The target is a PTS EIIA type-2 domain-containing protein from Silvanigrellaceae: MTIQIIRNLIKNQSASLFLESDSKENILKEIAEKISVSKKNHDKVEIFTGLKERETKASTGVEFGIAIPHTFISKINETELFLFLSKKGVEFDSFDHEPTKLFFVILSPKYPKTPKISKLNIMANICRSMRIETLRKRILSANNLEEILLYLENS

The starting binder is a 120-residue nanobody (VHH): QVQLVESGGGMVQPGGSLRLSCAASGFTFGDFAMSWVRRAPGKGPEWVSTISFLTGRKSYADSVKGRFTISRDNAKNTLYLQMNSLKPEDTALYYCATGFGMSPDGLDHWGQGTQVTVSS

The predicted pose of the binder on its target:
Amino acid sequence: MTIQIIRNLIKNQSASLFLESDSKENILKEIAEKISVSKKNHDKVEIFTGLKERETKASTGVEFGIAIPHTFISKINETELFLFLSKKGVEFDSFDHEPTKLFFVILSPKYPKTPKISKLNIMANICRSMRIETLRKRILSANNLEEILLYLENS
Amino acid sequence: QVQLVESGGGMVQPGGSLRLSCAASGFTFGDFAMSWVRRAPGKGPEWVSTISFLTGRKSYADSVKGRFTISRDNAKNTLYLQMNSLKPEDTALYYCATGFGMSPDGLDHWGQGTQVTVSS
């Protein structure tokens, strides 16, 4: 019911779910690489530079092991969402000072267009969903994207 | 469109108190962390306080800890800053803002600010 936006945005994600990097900068590099390999017109240098530049302004690490890295990129027309997990977690300067394990990565069109779903709406849905403790814990423990999609559908 | 409108500023003597309010509209207020930031004359922006959306956890800059209290009323879409034991160095334009992090550079939306002046 309330989580369809997140599910719909990630259901066709071909980028590999799990991150292996152990530092904030390297995990942003890994995210950019995985996205660029998985989608045409997605330049890894642009994605990494944008994510790092935004993160330098203020951490996107929130609470409960969650971060919402985001930036604007060229050559896309609609806002995109990717989901990644780090089983060990990485220090991400989060608000509650806990390691980050769950990354919601939002890529927005760089030049003003009217995307069907705005970054603000996606962030609101992420926040609302992650407030549900049982859903959050199940996603953090998931072994693959298919399990996460099922948890989002049934919540 | 997000709107943040601060109020409650004014002139007060050292040791006095003020309560700032920030009325929010154009977004689901309870889904976002909210912050107070201030800009003193001739200085860059300084983060003052943040209240989390997930747990209501509050954090403060060392310069205001123990004197200022951030709070929110999600039913009224309003953020508050109770400022006690005010000092001349608290003189600044105070903004409410929303976004992630505890740095002025990373906050996504800002209000226009309300002036607080602490002087004898």

Residues are numbered sequentially along each chain, without an antibody numbering scheme. Every structure and binding outcome here comes from computation rather than experiment.

The site spans helices and loops. The target offers nonpolar side chains at V62, F64, I68, F95, L120 and M123, positive charges at R54, K57, R128 and R131, and a negative charge at E63. The nanobody's CDR1 loop faces the helical stretch from L120 to R131, CDR2 gathers around E63 and F95, and CDR3 reaches toward K57, I68 and M123. Each variant is made from the best design so far and compared with it.

## Variant 1: positions 31 and 105

Binder D31, in CDR1, rests against target A124 and forms salt bridges with R128 and R131. Binder D105, in CDR3, touches target K57. What do D31→W and D105→W together do to binding?

Prediction: They impair it.

The variant has no reliable placement on the target. Tryptophan is bulky and cannot form salt bridges, so position 31 is a plausible cause, though either replacement could contribute.

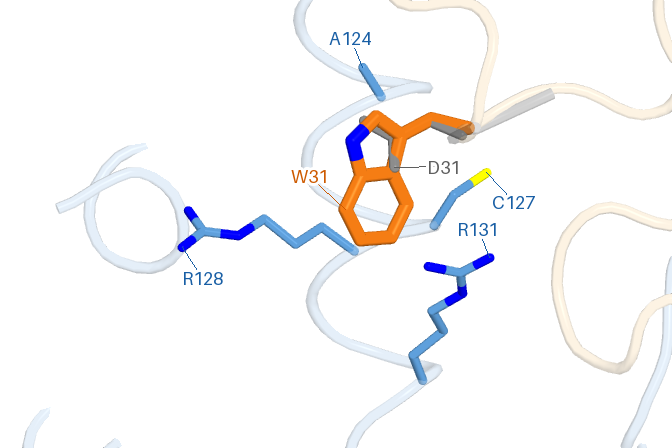
D31→W beside target A124, R128 and R131, with the old side chain gray, the new one orange and target residues blue. These views use one predicted model apiece and draw its polar contacts as dashes; a bond that most other predictions lack is treated as absent in the text.

## Variant 2: position 100

Binder F100, in CDR3, sets its ring against target V62, I68 and M123. Is the nanobody a worse binder after F100→T?

Prediction: Yes, it binds worse.

How the two proteins meet becomes uncertain. Threonine is small and partly polar, and probably covers this hydrophobic patch poorly.

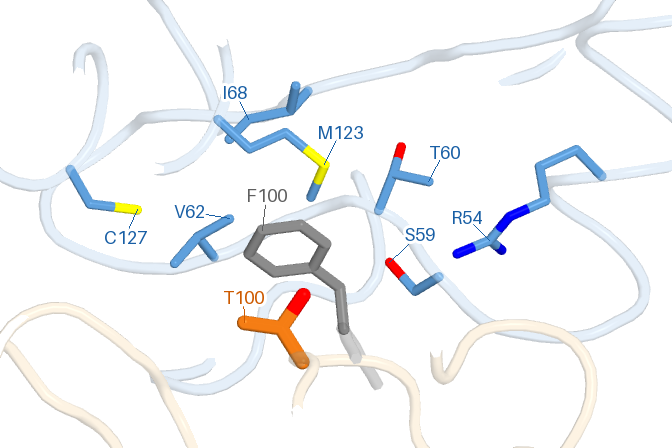
F100→T among target V62, I68, M123 and C127.

## Variant 3: position 28

Binder T28, in CDR1, only grazes target R128. How does T28→V fare against the best design so far?

Prediction: It fares about equally, and the starting design stays.

Valine makes the same glancing contact. It has a methyl group where threonine has a hydroxyl, which suggests that the hydroxyl does little at this edge of the interface.

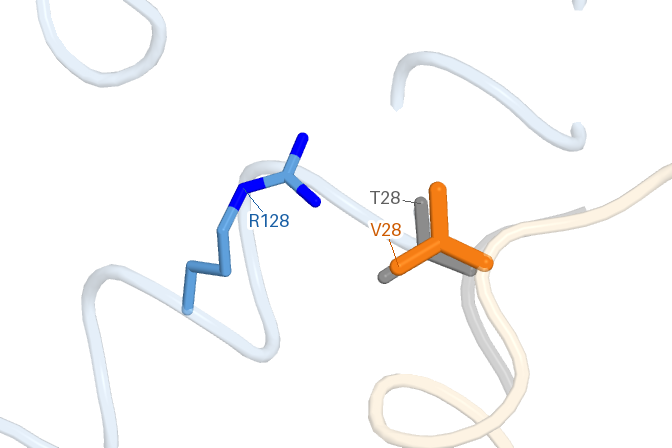
T28→V next to target R128.

## Variant 4: positions 50 and 52

In CDR2, binder T50 and S52 both lie against target F95, and S52 also hydrogen-bonds to target E63. How do T50→R and S52→W affect recognition of the target?

Prediction: Recognition suffers.

No dependable complex emerges. Two small side chains become large ones, which may crowd target F95, and the serine hydroxyl that serves E63 is gone. The two effects cannot be separated.

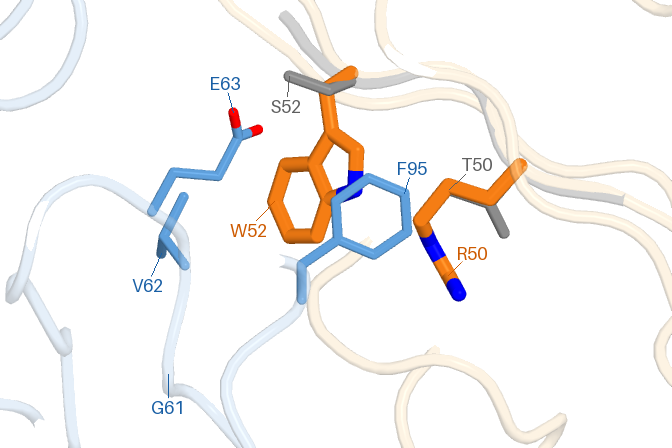
S52→W and T50→R, laid onto the earlier design's pose, with target G61, V62, E63 and F95.

## Variant 5: positions 30 and 105

Binder G30, in CDR1, makes a backbone hydrogen bond to target R131, while binder D105 leans on target K57. What do G30→R and D105→E do to binding?

Prediction: They improve it, and both are carried forward.

R30 keeps the backbone bond and E105 still meets K57, so the contacts do not explain the gain. Replacing glycine may steady CDR1, or the longer side chain may fit better at 105, but neither replacement is isolated.

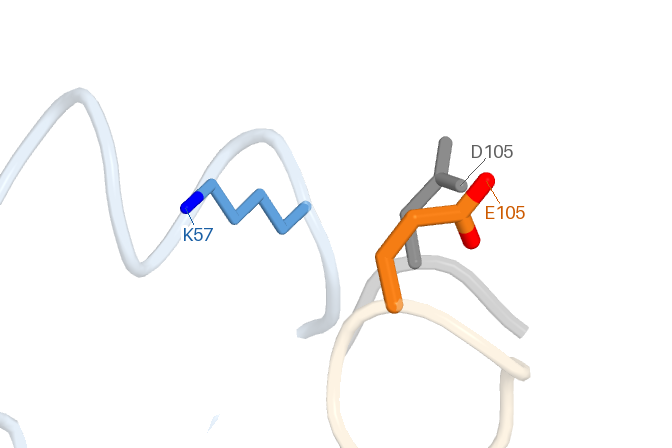
D105→E beside target K57.

## Variant 6: positions 59 and 100

Binder S59, in CDR2, touches target F95. Binder F100 now contacts target V62, I68, M123 and C127, with a backbone hydrogen bond to R54. Is the nanobody a worse binder after S59→M and F100→E?

Prediction: Yes, it binds far worse.

The binder cannot be placed with confidence. Burying a carboxylate among nonpolar side chains is usually costly, making E100 the likelier cause, although the methionine may add to the loss.

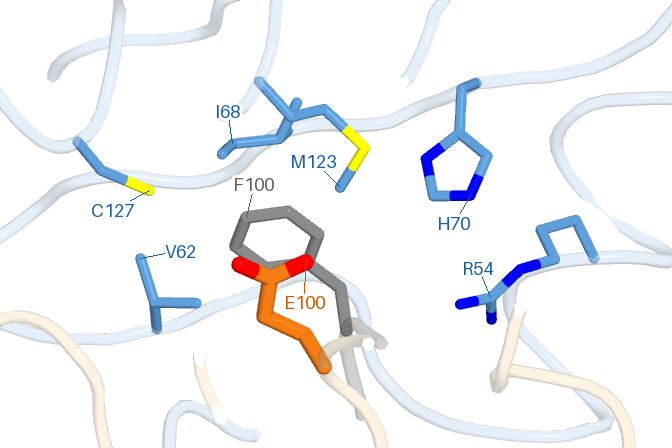
F100→E with target R54, V62, I68 and M123.

## Variant 7: positions 28 and 105

Binder T28 brushes target R128, and binder E105 lies against target K57. How does the variant with T28→A and E105→R fare?

Prediction: It fares far better and becomes the best design so far.

A28 lightly touches target A124 and R128, and R105 stays against K57. Elsewhere, binder R57 gains a salt bridge to target E63, and binder F100 adds contacts with target T60 and H70. Simple charge pairing would favor glutamate beside a lysine, so the benefit may instead come from a subtle shift in how the loops sit. This comparison alone cannot divide the credit.

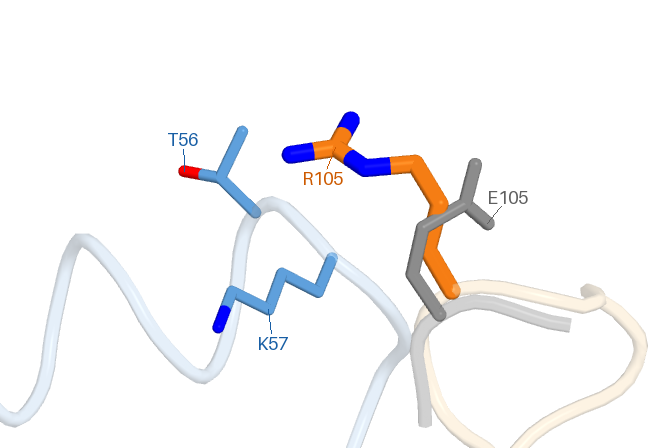
E105→R near target T56 and K57.

## Variant 8: positions 28 and 100

Binder A28 skims target A124 and R128, while binder F100 nestles among target T60, V62, I68, H70 and M123. What effect do A28→I and F100→W have on recognition?

Prediction: Recognition suffers greatly.

There is no trustworthy bound arrangement to inspect. Since position 28 accepts the branched valine in an earlier variant, suspicion falls mainly on tryptophan, whose double ring may be too large for the space.

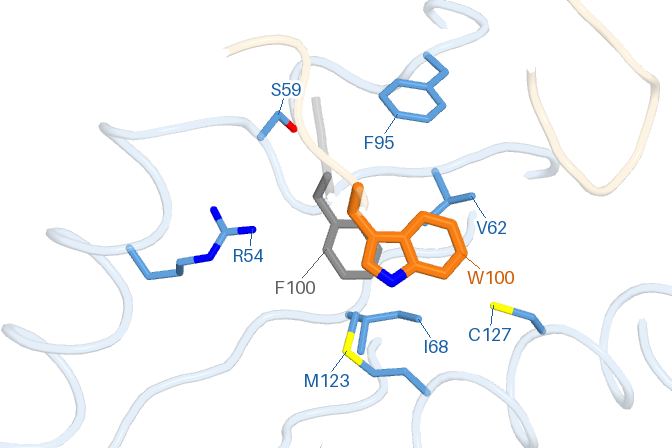
F100→W among target V62, I68, F95 and M123.

## Variant 9: position 101

Binder G101, in CDR3, makes only faint contact with target A58 and S59. What does G101→L do to binding?

Prediction: It impairs it severely.

The binder's position is no longer well defined. Glycine can matter despite touching little, because it fits tight spaces and allows unusual backbone angles. Leucine probably removes one or both advantages.

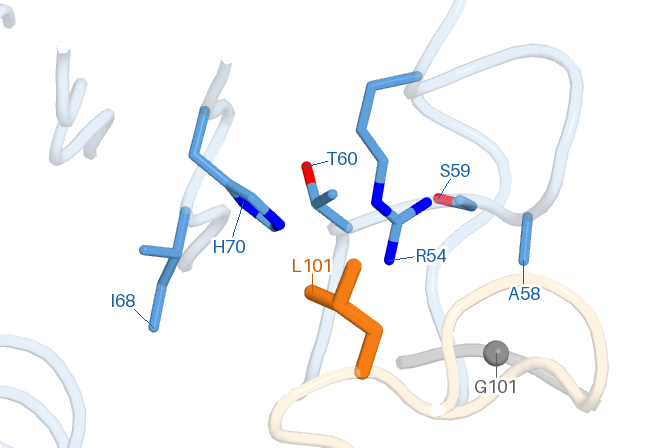
G101→L, laid onto the earlier design's pose, with target A58, S59, T60 and H70.

## Variant 10: positions 55 and 105

Binder T55, in CDR2, hydrogen-bonds to target E63 and rests on F64. Binder R105 contacts target K57. Is the nanobody a worse binder after T55→S and R105→E?

Prediction: Yes, it binds worse.

Serine keeps the hydrogen bond but, lacking threonine's methyl group, loses F64. E105 still touches K57, while the salt bridge from binder R57 to target E63 disappears. Either loss could account for the decline.

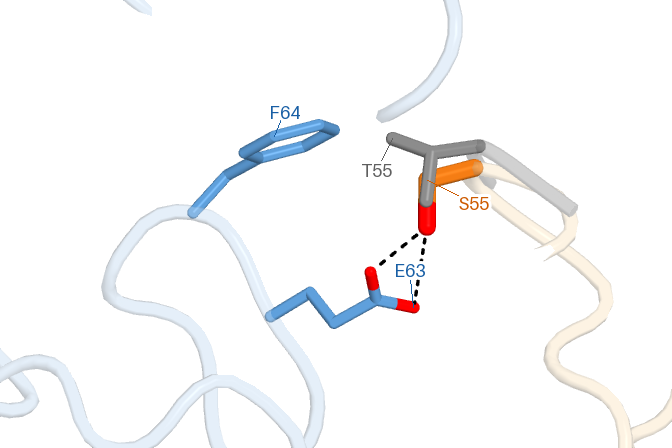
T55→S beside target E63 and F64.

## Variant 11: positions 32 and 106

Binder F32, in CDR1, covers target L120, M123 and A124. Binder G106, in CDR3, makes a backbone hydrogen bond to target R54. How does the variant with F32→I and G106→N fare?

Prediction: It fares far worse.

The modelled complex is too uncertain to supply contacts. Isoleucine branches close to the backbone and may fit the target helix poorly, while asparagine may disturb CDR3 near R54. The pairing leaves both explanations open.

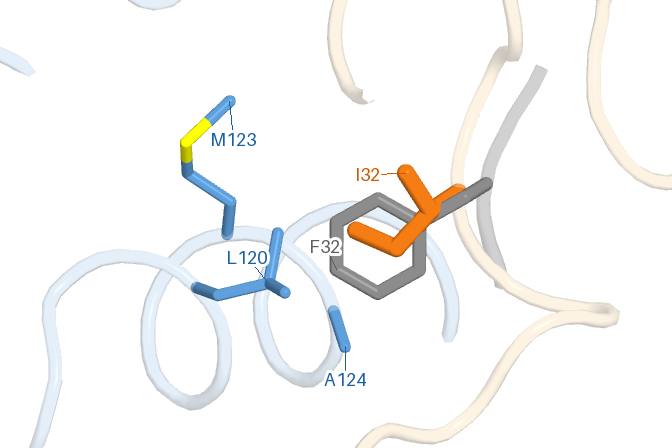
F32→I against target L120, M123 and A124.

## Variant 12: position 105

Binder R105 lies alongside target K57. How does R105→Q, on its own, affect recognition?

Prediction: Recognition suffers greatly.

Glutamine still touches K57, but binder R57 loses its salt bridge to target E63. This single replacement shows that the predictions favor arginine over glutamine here. Arginine's reach or charge may help seat the binder, though the local contact does not reveal how.

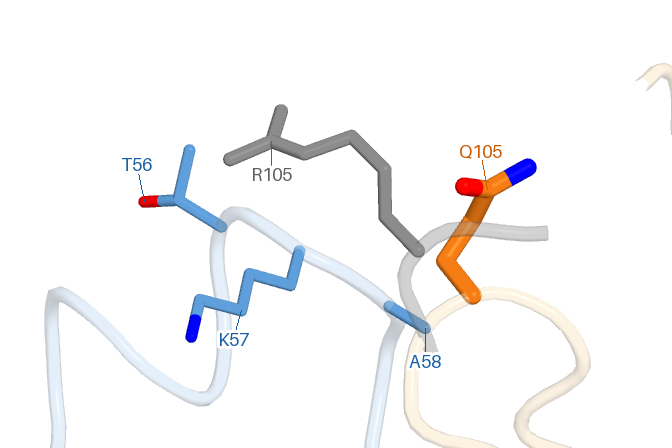
R105→Q near target T56, K57 and A58.

## Variant 13: position 106

Binder G106 engages target R54 through a backbone hydrogen bond. What does G106→A, which adds just a methyl group, do to binding?

Prediction: It impairs it severely.

Alanine loses that bond and rests against target K57. Binder F100 gains a backbone bond to target R54, and binder D108 a salt bridge to target K119, yet these do not compensate. The loop probably depends on a shape or close approach that glycine permits.

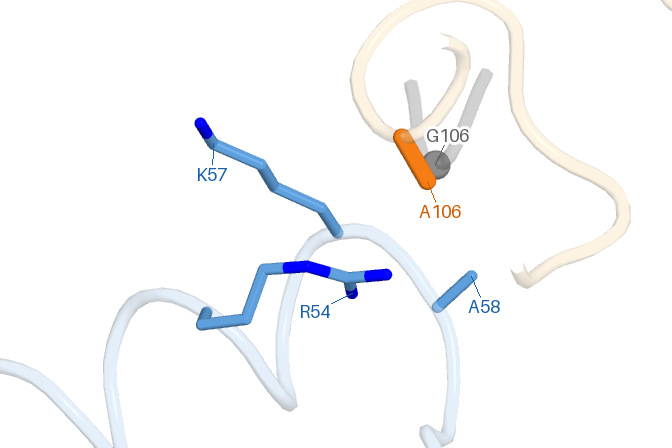
G106→A with target R54, K57 and A58.

## Variant 14: position 103

Binder S103, in CDR3, sits just within reach of target K57 and A58. Is the nanobody a worse binder after S103→M?

Prediction: Yes, it binds far worse.

Methionine touches the same residues just as lightly. Binder R105 loses contact with K57, while binder F53 gains a backbone hydrogen bond to target R131. The larger side chain may displace this part of CDR3 without adding useful packing of its own.

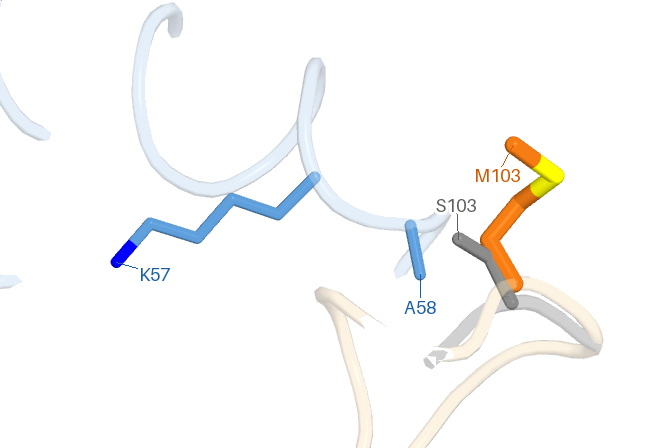
S103→M beside target K57 and A58.

## Variant 15: positions 54 and 105

Binder L54, in CDR2, contacts target E63, F64 and R131, and binder R105 meets target K57. How does the variant with L54→A and R105→Q fare?

Prediction: It fares far worse.

Alanine retains only F64, and Q105 stays against K57. Shortening the leucine plausibly costs packing, but R105→Q alone already causes a large predicted loss, so the share due to L54→A is unknown.

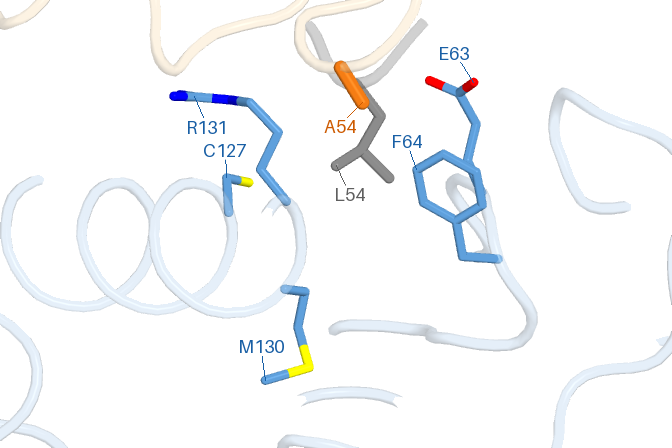
L54→A among target E63, F64 and R131.

## Variant 16: position 53

Binder F53, in CDR2, presses against target V62 and C127. What effect does F53→Q have on recognition?

Prediction: Recognition improves greatly, and the replacement is carried forward.

Q53 keeps C127, gives up V62 and makes a backbone hydrogen bond to target R131. Binder L54 now reaches target V62 and C127, and binder R30 settles against R131. Removing the rigid ring probably lets these neighbors fit more closely. The backbone bond is unlikely to be the whole reason, since it also appears with S103→M.

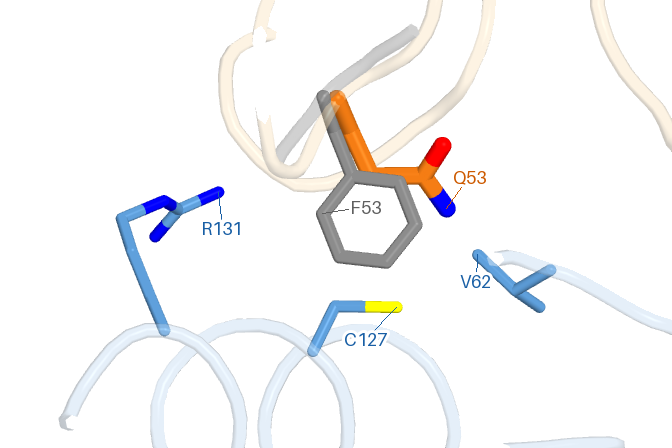
F53→Q with target V62, C127 and R131.

## Variant 17: position 106

In the design carrying Q53, binder G106 still has its backbone hydrogen bond to target R54. What does G106→N alone do to binding?

Prediction: It impairs it severely.

Asparagine loses the bond and merely skirts target R54 and K57. Distant contacts change too. Binder A33 meets target F95, and binder S52 and L54 add interactions with target E63. Meanwhile, binder R30, D31 and S59 lose their packing against target R131, R128 and F95, respectively. Together with the alanine result, this suggests that a side chain at 106 upsets how the binder sits.

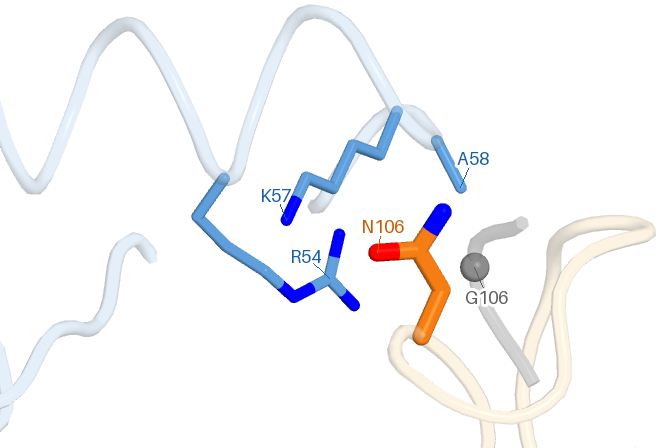
G106→N near target R54, K57 and A58.

## Variant 18: positions 32 and 100

Binder F32 lies on target L120, M123 and A124, and binder F100 on target T60, V62, I68, H70 and M123. Is the nanobody a worse binder after F32→L and F100→L?

Prediction: No, it binds about the same, and both phenylalanines stay.

L32 keeps the same partners. L100 keeps all but H70 and adds a backbone hydrogen bond to target R54. Binder F27 and H109 reach target L120, binder D108 forms a salt bridge with target K119, and binder T55 loses its backbone bond to target E63. Well-fitting hydrophobic bulk seems to matter more than aromaticity, although gains and losses may be cancelling.

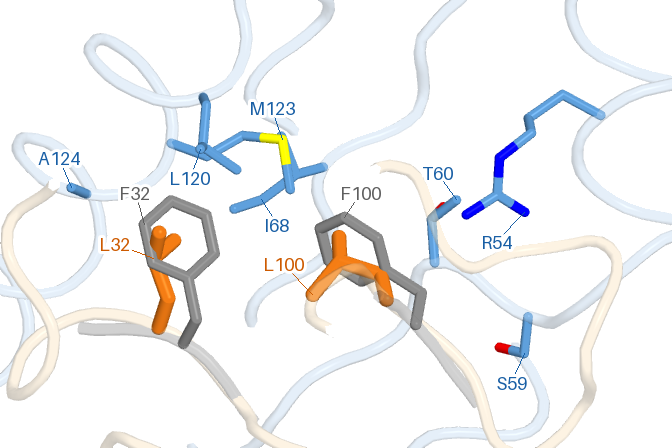
F100→L and F32→L with target T60, I68, L120, M123 and A124.

## What this target wants

The best design overall carries T28→A, G30→R, F53→Q and D105→R. It has a confidently modelled interface and is predicted to bind far better than the start.

Its sequence is: QVQLVESGGGMVQPGGSLRLSCAASGFAFRDFAMSWVRRAPGKGPEWVSTISQLTGRKSYADSVKGRFTISRDNAKNTLYLQMNSLKPEDTALYYCATGFGMSPRGLDHWGQGTQVTVSS

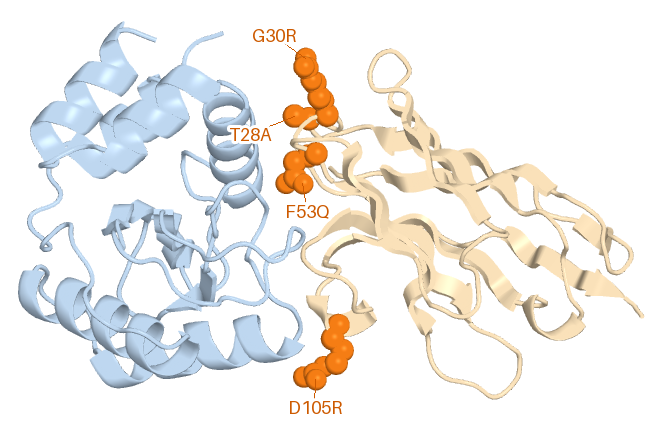
The whole final complex, with the target pale blue, the binder pale orange and the side chains that differ from the start as orange spheres.

In CDR1, the predictions favor a hydrophobic residue at 32 against target L120, M123 and A124, with D31 paired to target R128 and R131. Binder R30 is accommodated beside R131 despite their like charges, and position 28 is peripheral.

In CDR2, they favor glutamine over phenylalanine at 53, beside a well-packed L54. The hydroxyls of binder S52 and T55 serve target E63. Target F95 is surrounded by binder T50, S52, R57 and S59, with M102 from CDR3, and enlarging 50 and 52 together is disfavored.

In CDR3, they favor phenylalanine at 100 for the patch around target V62, I68 and M123, with leucine comparable when paired with L32. Variants with a small polar, charged or larger residue at 100 all fare worse in prediction. Arginine is preferred at 105, even beside target K57. Finally, the predictions favor keeping binder G101, S103 and G106 small, avoiding added bulk where this loop passes target R54, K57 and A58.